An isoleucine on a β-strand of ribosome-binding factor A from Akkermansia muciniphila marks a site that mixes hydrophobic and charged side chains. A 66-residue minibinder covers it with two helices and nearby loops.

Target: MSRRTDKVNELLRREIGTTIQRDFEFPGTIVTVIEVEVTDDLKEGKVWVGVVGKMAPSQVLEKLNSRHGLIQSAVARRVVLRNTPRLTFRLDDSAQRGVDLVNLLEDIDKNLPKAPPADAENDGE

Starting binder: SNRILAQLYAIFVRAVERNPDLDPRDAMREQMGHLSRLIRAGIIPDVTIVDRFRRAAEAYIRRLAQ

Here is the predicted structure of the unmutated complex.
Amino acid sequence: MSRRTDKVNELLRREIGTTIQRDFEFPGTIVTVIEVEVTDDLKEGKVWVGVVGKMAPSQVLEKLNSRHGLIQSAVARRVVLRNTPRLTFRLDDSAQRGVDLVNLLEDIDKNLPKAPPADAENDGE
Amino acid sequence: SNRILAQLYAIFVRAVERNPDLDPRDAMREQMGHLSRLIRAGIIPDVTIVDRFRRAAEAYIRRLAQ
Repeated sequence: MSRRTDKVNELLRREIGTTIQRDFEFPGTIVTVIEVEVTDDLKEGKVWVGVVGKMAPSQVLEKLNSRHGLIQSAVARRVVLRNTPRLTFRLDDSAQRGVDLVNLLEDIDKNLPKAPPADAENDGE
Repeated sequence: SNRILAQLYAIFVRAVERNPDLDPRDAMREQMGHLSRLIRAGIIPDVTIVDRFRRAAEAYIRRLAQ
């Protein structure tokens, strides 16, 4: 809503992403910070992450949430804010939605021997 | 496989949709950087995945410009 909060959200998204990439290891796994939502008073922030690779998303979230203080401290050294928000990491479901779509399309292909040519679609989403 | 590509593409699209101030080309480059690091480390064996991701992401970006 607020343009000031939008700028803080984007700045934090970038800096949290850099901190995770620099200071954390996730074997065979890509962890992407997709969105940050901070409260107007900057006391709390939700961090939505996407996870692709060998580690289960729950393992990634456990590592991030159990070490949120380290992330908060690293960000505070790079970003000057009145408050350092307490960060909670949440899983974004977009990666799972992408997998579900591919699996559905593969099932349709196997159960329906021919697929007509796809027309230009207006009712996709 | 196509699974990893679909996951990365969906994450890229979501990031662009959720962040109005994010340049979509920066989002594309971030994911390509992640992929390239894993390929260099020998963790992802399919070296074609970066180019396939780039092509899909660029098609999406072109559609945004229409």

All structures are predicted, and each outcome is computed from the modelled interface rather than measured. Each variant is built on and compared with the reference, the best design so far.

The first variant carries Gln31His in binder helix 2, where glutamine hydrogen-bonds to target Thr32. The predicted effect is neutral, and the start remains the reference. Histidine only grazes Thr32, which suggests that this hydrogen bond is dispensable.

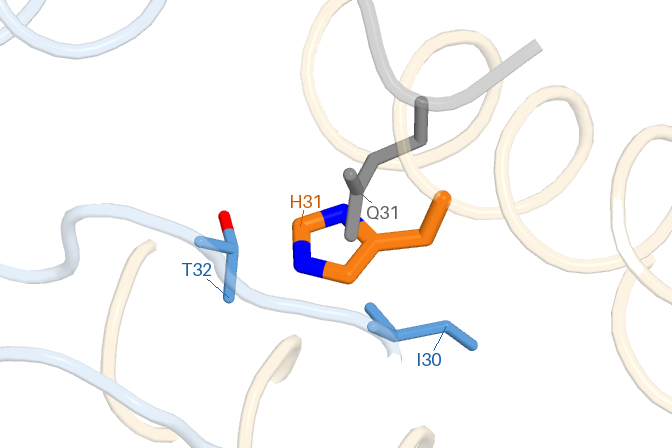
Gln31His beside target Ile30 and Thr32, with the old side chain gray, the new one orange and target residues blue. Here and below, any dashes link polar atoms that lie close in one sampled model; the text counts only contacts that most of the models share.

Arg14Asn replaces a helix 1 arginine that lies against target Ile34 and Ser94 and forms salt bridges with Asp92 and Asp93. The predicted effect is negative. Asparagine hydrogen-bonds to Asp92 and Ser94 and avoids the like charge of target Arg97, but apparently cannot make up for the salt bridges.

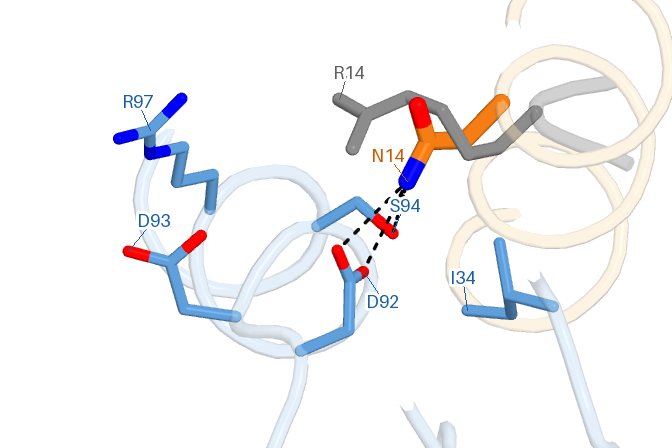
Arg14Asn with target Ile34, Asp92, Asp93, Ser94 and Arg97.

Ala10Trp enlarges a helix 1 residue that touches target Ser94. This change has a negative predicted effect. Tryptophan keeps Ser94 and reaches target Ala95 and Leu104, so the contacts alone do not explain the loss; accommodating the ring may disturb the target helix.

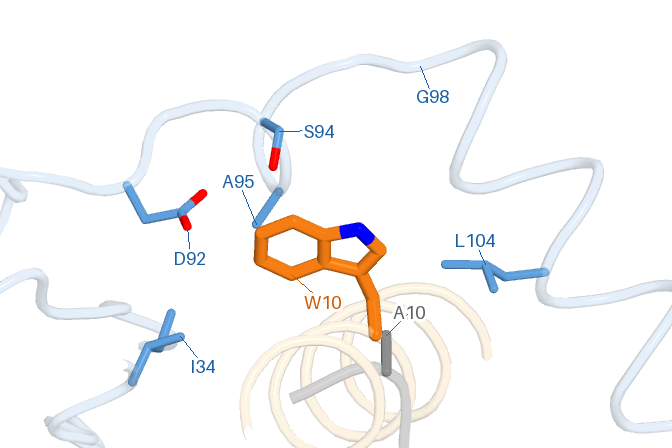
Ala10Trp with target Ser94, Ala95, Gly98 and Leu104.

Arg14Leu and Arg18Lys together alter two helix 1 arginines, the first paired with target Asp92 and Asp93, the second with Glu35. The predicted effect is strongly negative. Lysine retains its salt bridge, whereas leucine merely rests on target Ser94 and Ala95. Lost charge at position 14 is the likelier cause, consistent with Arg14Asn.

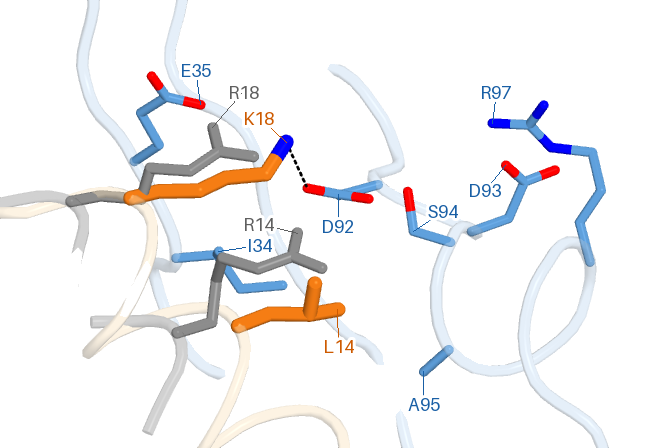
Arg14Leu and Arg18Lys with target Glu35, Asp92, Asp93, Ser94 and Ala95.

In helix 2, His34Phe exchanges a ring that sits against target Ile30. The result is negative in the prediction. Phenylalanine keeps that contact and adds target Gln21, leaving no evident explanation in the contacts.

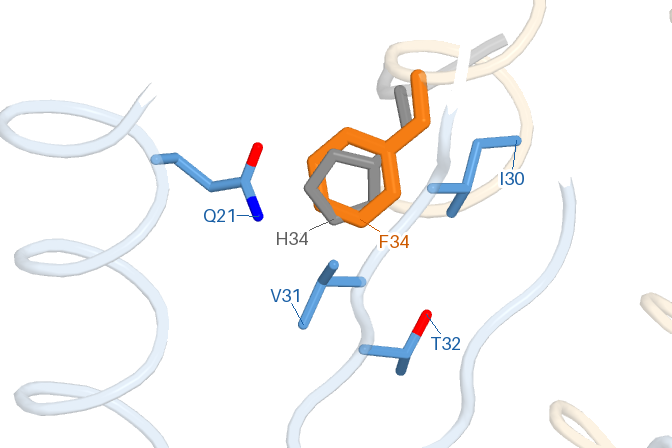
His34Phe near target Gln21 and Ile30.

Leu35Pro changes the adjacent binder residue, which also leans on target Ile30. A large negative effect is predicted. Proline makes no stable target contact, the binder shifts, and its His34 and Leu8 also lose Ile30. Lacking a backbone amide hydrogen, proline probably distorts helix 2.

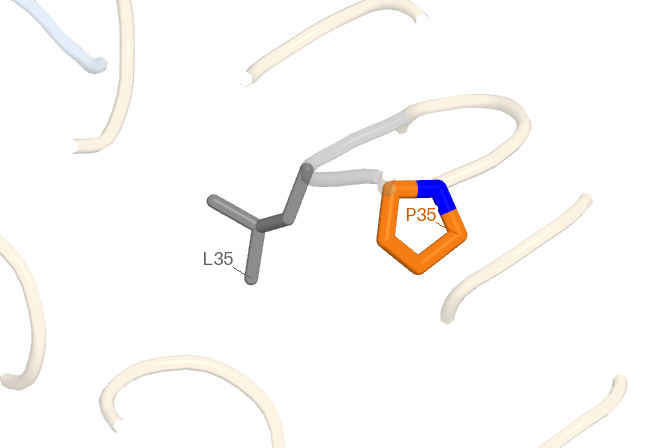
Leu35Pro, with the old binder superimposed on the new pose.

Ile43His alters a binder loop residue in contact with target Gly28. The predicted effect is positive, and this variant becomes the reference. Histidine stays against Gly28 and hydrogen-bonds to target Lys54, while binder Ile4 gains target Val52. A polar ring may suit these target loops better than a hydrocarbon side chain.

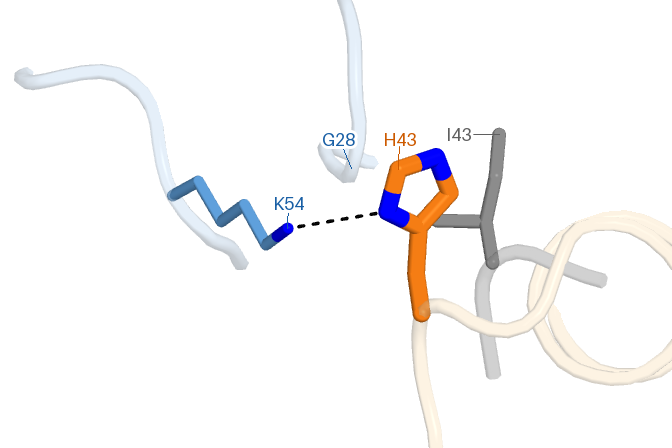
Ile43His with target Gly28 and Lys54.

Gln31Thr and Leu38Val shorten two helix 2 residues: the glutamine bonded to target Thr32 and a leucine touching target Gly28 and Ile30. Their joint predicted effect is negative. Valine keeps both contacts, but threonine has no lasting partner, the pose moves, and binder His43 loses its bond to target Lys54. Neither change can be singled out.

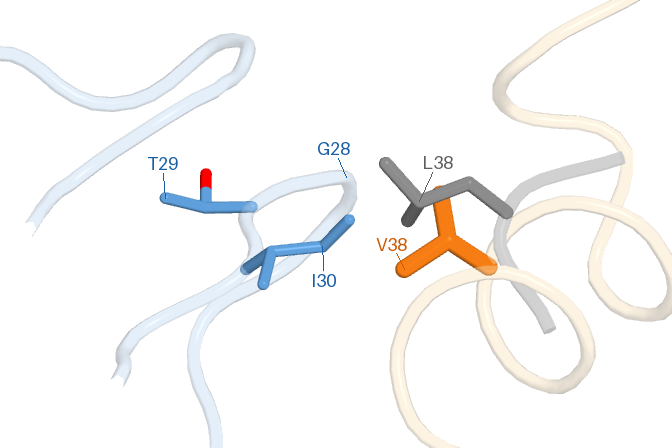
Leu38Val with target Gly28, Thr29 and Ile30.

Gln7Met replaces a helix 1 residue nestled among target Val52, Ala95 and Val99. Here the predicted effect is strongly negative. Methionine loses Val99, the binder repositions, and its Arg14 no longer pairs with target Asp93. Despite its hydrophobic surroundings, glutamine may help set the placement of helix 1.

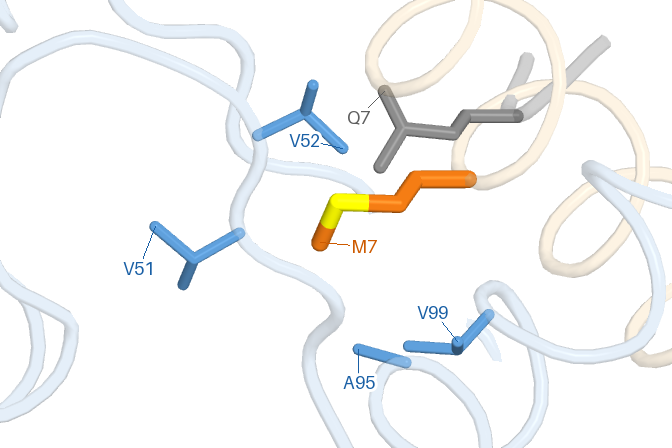
Gln7Met among target Val51, Val52, Ala95 and Val99.

Arg18Lys now appears alone, at the arginine paired with target Glu35. Essentially no effect is predicted, and the reference keeps arginine. Lysine still touches Glu35, though without a salt bridge. This tolerance further implicates Arg14Leu in the earlier pair.

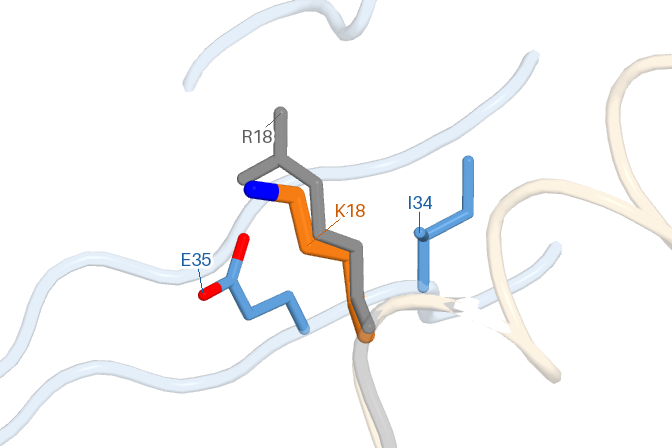
Arg18Lys beside target Ile34 and Glu35.

Ile4Ser and Leu8Gly change two helix 1 residues that contact target Val52, with the leucine also reaching target Ile30. The predicted effect is strongly negative. No reliable binding arrangement emerges, so new contacts cannot be assigned. Lost hydrophobic surface and glycine's tendency to loosen helices are both plausible causes.

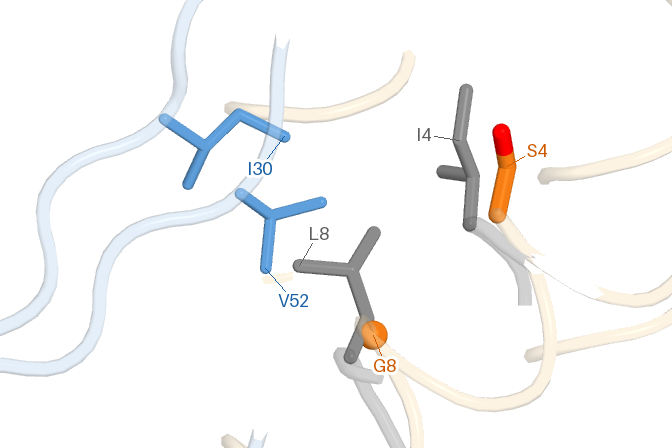
Ile4Ser and Leu8Gly, overlaid on the reference pose, with target Ile30 and Val52.

Asp21Glu lengthens a residue in the loop between binder helices 1 and 2, where aspartate touches target Glu10. With a positive predicted effect, it joins Ile43His in the reference. Glutamate contacts target Asp6 and Lys7 as well as Glu10, and binder Arg37 gains a hydrogen bond to target Gln21. Since charge is unchanged, the longer reach probably matters.

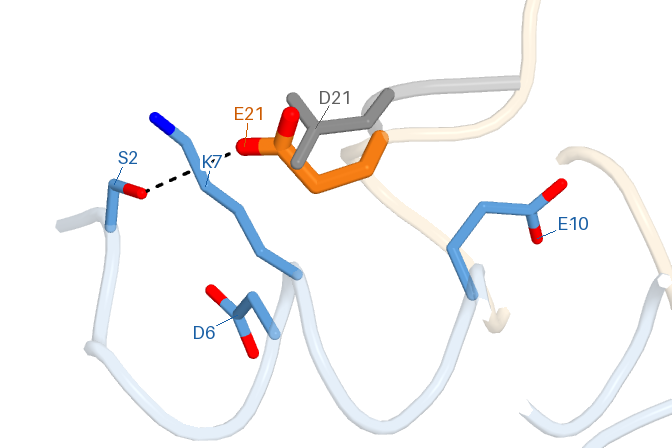
Asp21Glu with target Ser2, Asp6, Lys7 and Glu10.

Ala6Val modifies a helix 1 alanine that only brushes target Gly98 and Val102. The effect is predicted to be negative. Valine makes fuller contact with both, so the cost may lie elsewhere, perhaps in the poor fit of β-branched residues to helices.

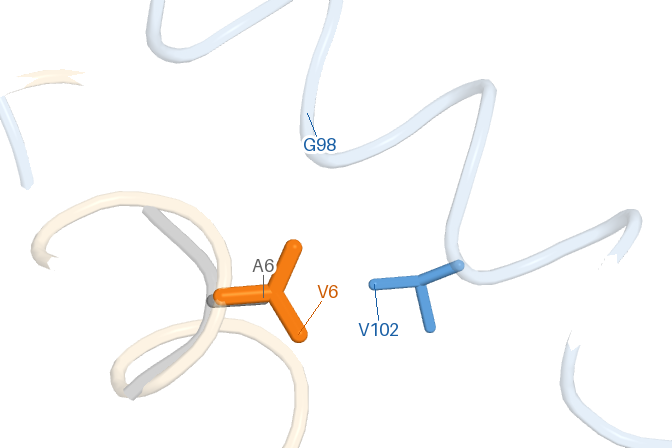
Ala6Val facing target Gly98 and Val102.

The next variant combines Ala15Met, at a helix 1 contact with target Ile34, and Glu21Asp, at the loop contact with target Asp6, Lys7 and Glu10. The net predicted effect is neutral, and neither change is kept. Methionine adds target Thr32, while aspartate retains only Glu10. Because Glu21Asp undoes a favorable change, methionine plausibly supplies an offsetting gain.

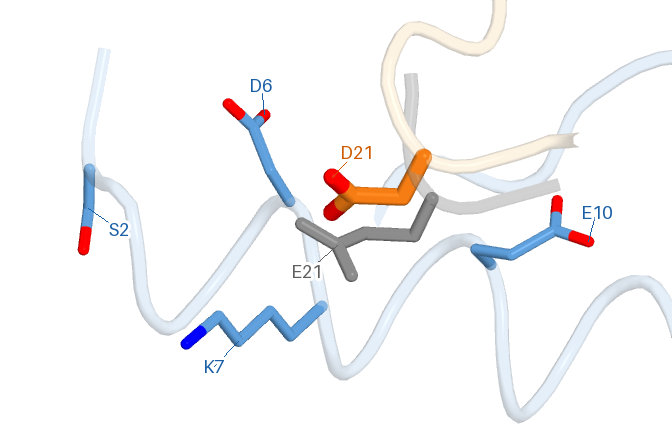
Glu21Asp with target Ser2, Asp6, Lys7 and Glu10.

Glu30Ile replaces the helix 2 glutamate that forms a salt bridge with target Arg13. Its predicted effect is negative. The isoleucine finds no consistent target contact, so nothing appears to compensate for the lost charge pair.

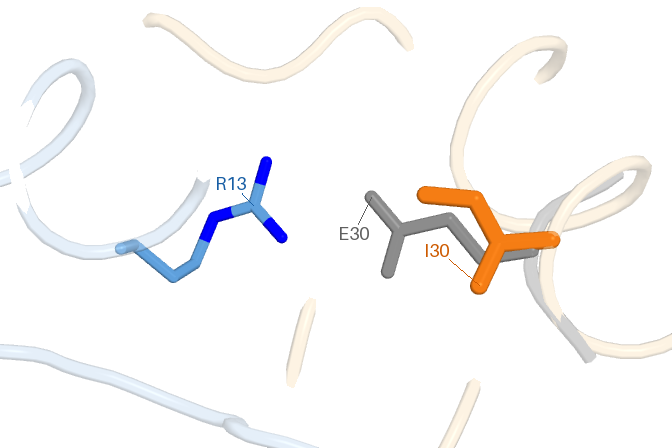
Glu30Ile near target Arg13.

Leu8Val and Ala15Met come together in helix 1, where leucine touches target Ile30 and Val52 and alanine touches target Ile34. The predicted effect is positive, and both enter the reference. Valine retains only Val52, while methionine spans target Thr32 and Ile34. Broader coverage of that strand is the likely benefit, in line with the earlier Ala15Met variant, although valine's share is unresolved.

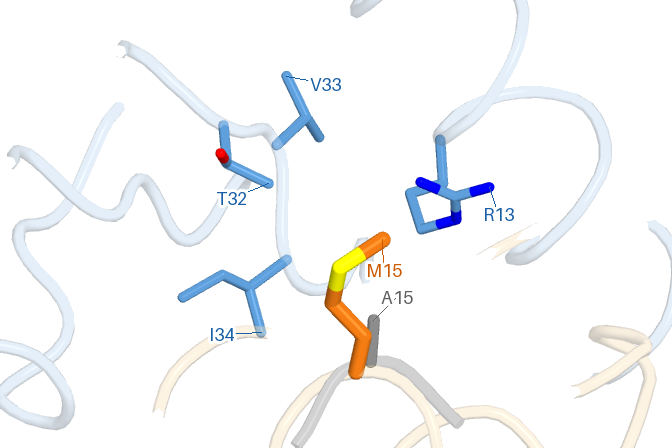
Ala15Met with target Arg13, Thr32, Val33 and Ile34.

This variant is the best of the series, carrying Leu8Val, Ala15Met, Asp21Glu and Ile43His. It ranks far above the start, and its interface is predicted with confidence.

Final binder: SNRILAQVYAIFVRMVERNPELDPRDAMREQMGHLSRLIRAGHIPDVTIVDRFRRAAEAYIRRLAQ

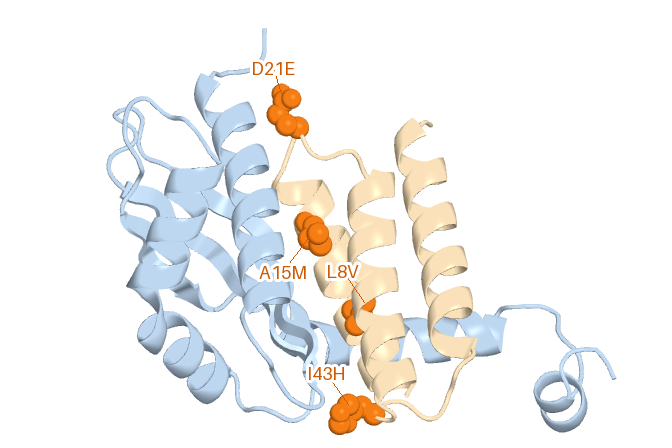
The final complex, with the target pale blue, the binder pale orange and side chains that differ from the start as orange spheres.

The predictions favor a binder that covers the target's strands with hydrophobic side chains: Ile11 and Met15 over target Thr32 and Ile34, Val8 on target Val52, and Leu35 and Leu38 on target Ile30. Around this core they favor charge pairs, notably binder Arg14 with target Asp92 and Asp93, and binder Glu30 with target Arg13. In the binder loops, glutamate is preferred at 21 and histidine at 43, although the latter's bond to target Lys54 is absent from the final model. Binder Gln7 and His34 fare better than the nonpolar replacements tried, while position 18 tolerates lysine and position 31 histidine.

The predictions disfavor removing the charge at binder positions 14 or 30, adding bulk at 6 or 10, placing proline at 35, and stripping the hydrophobic side chains from 4 and 8 together. Extra contacts alone do not ensure better predicted binding, and every variant that visibly shifts the pose ranks below its reference.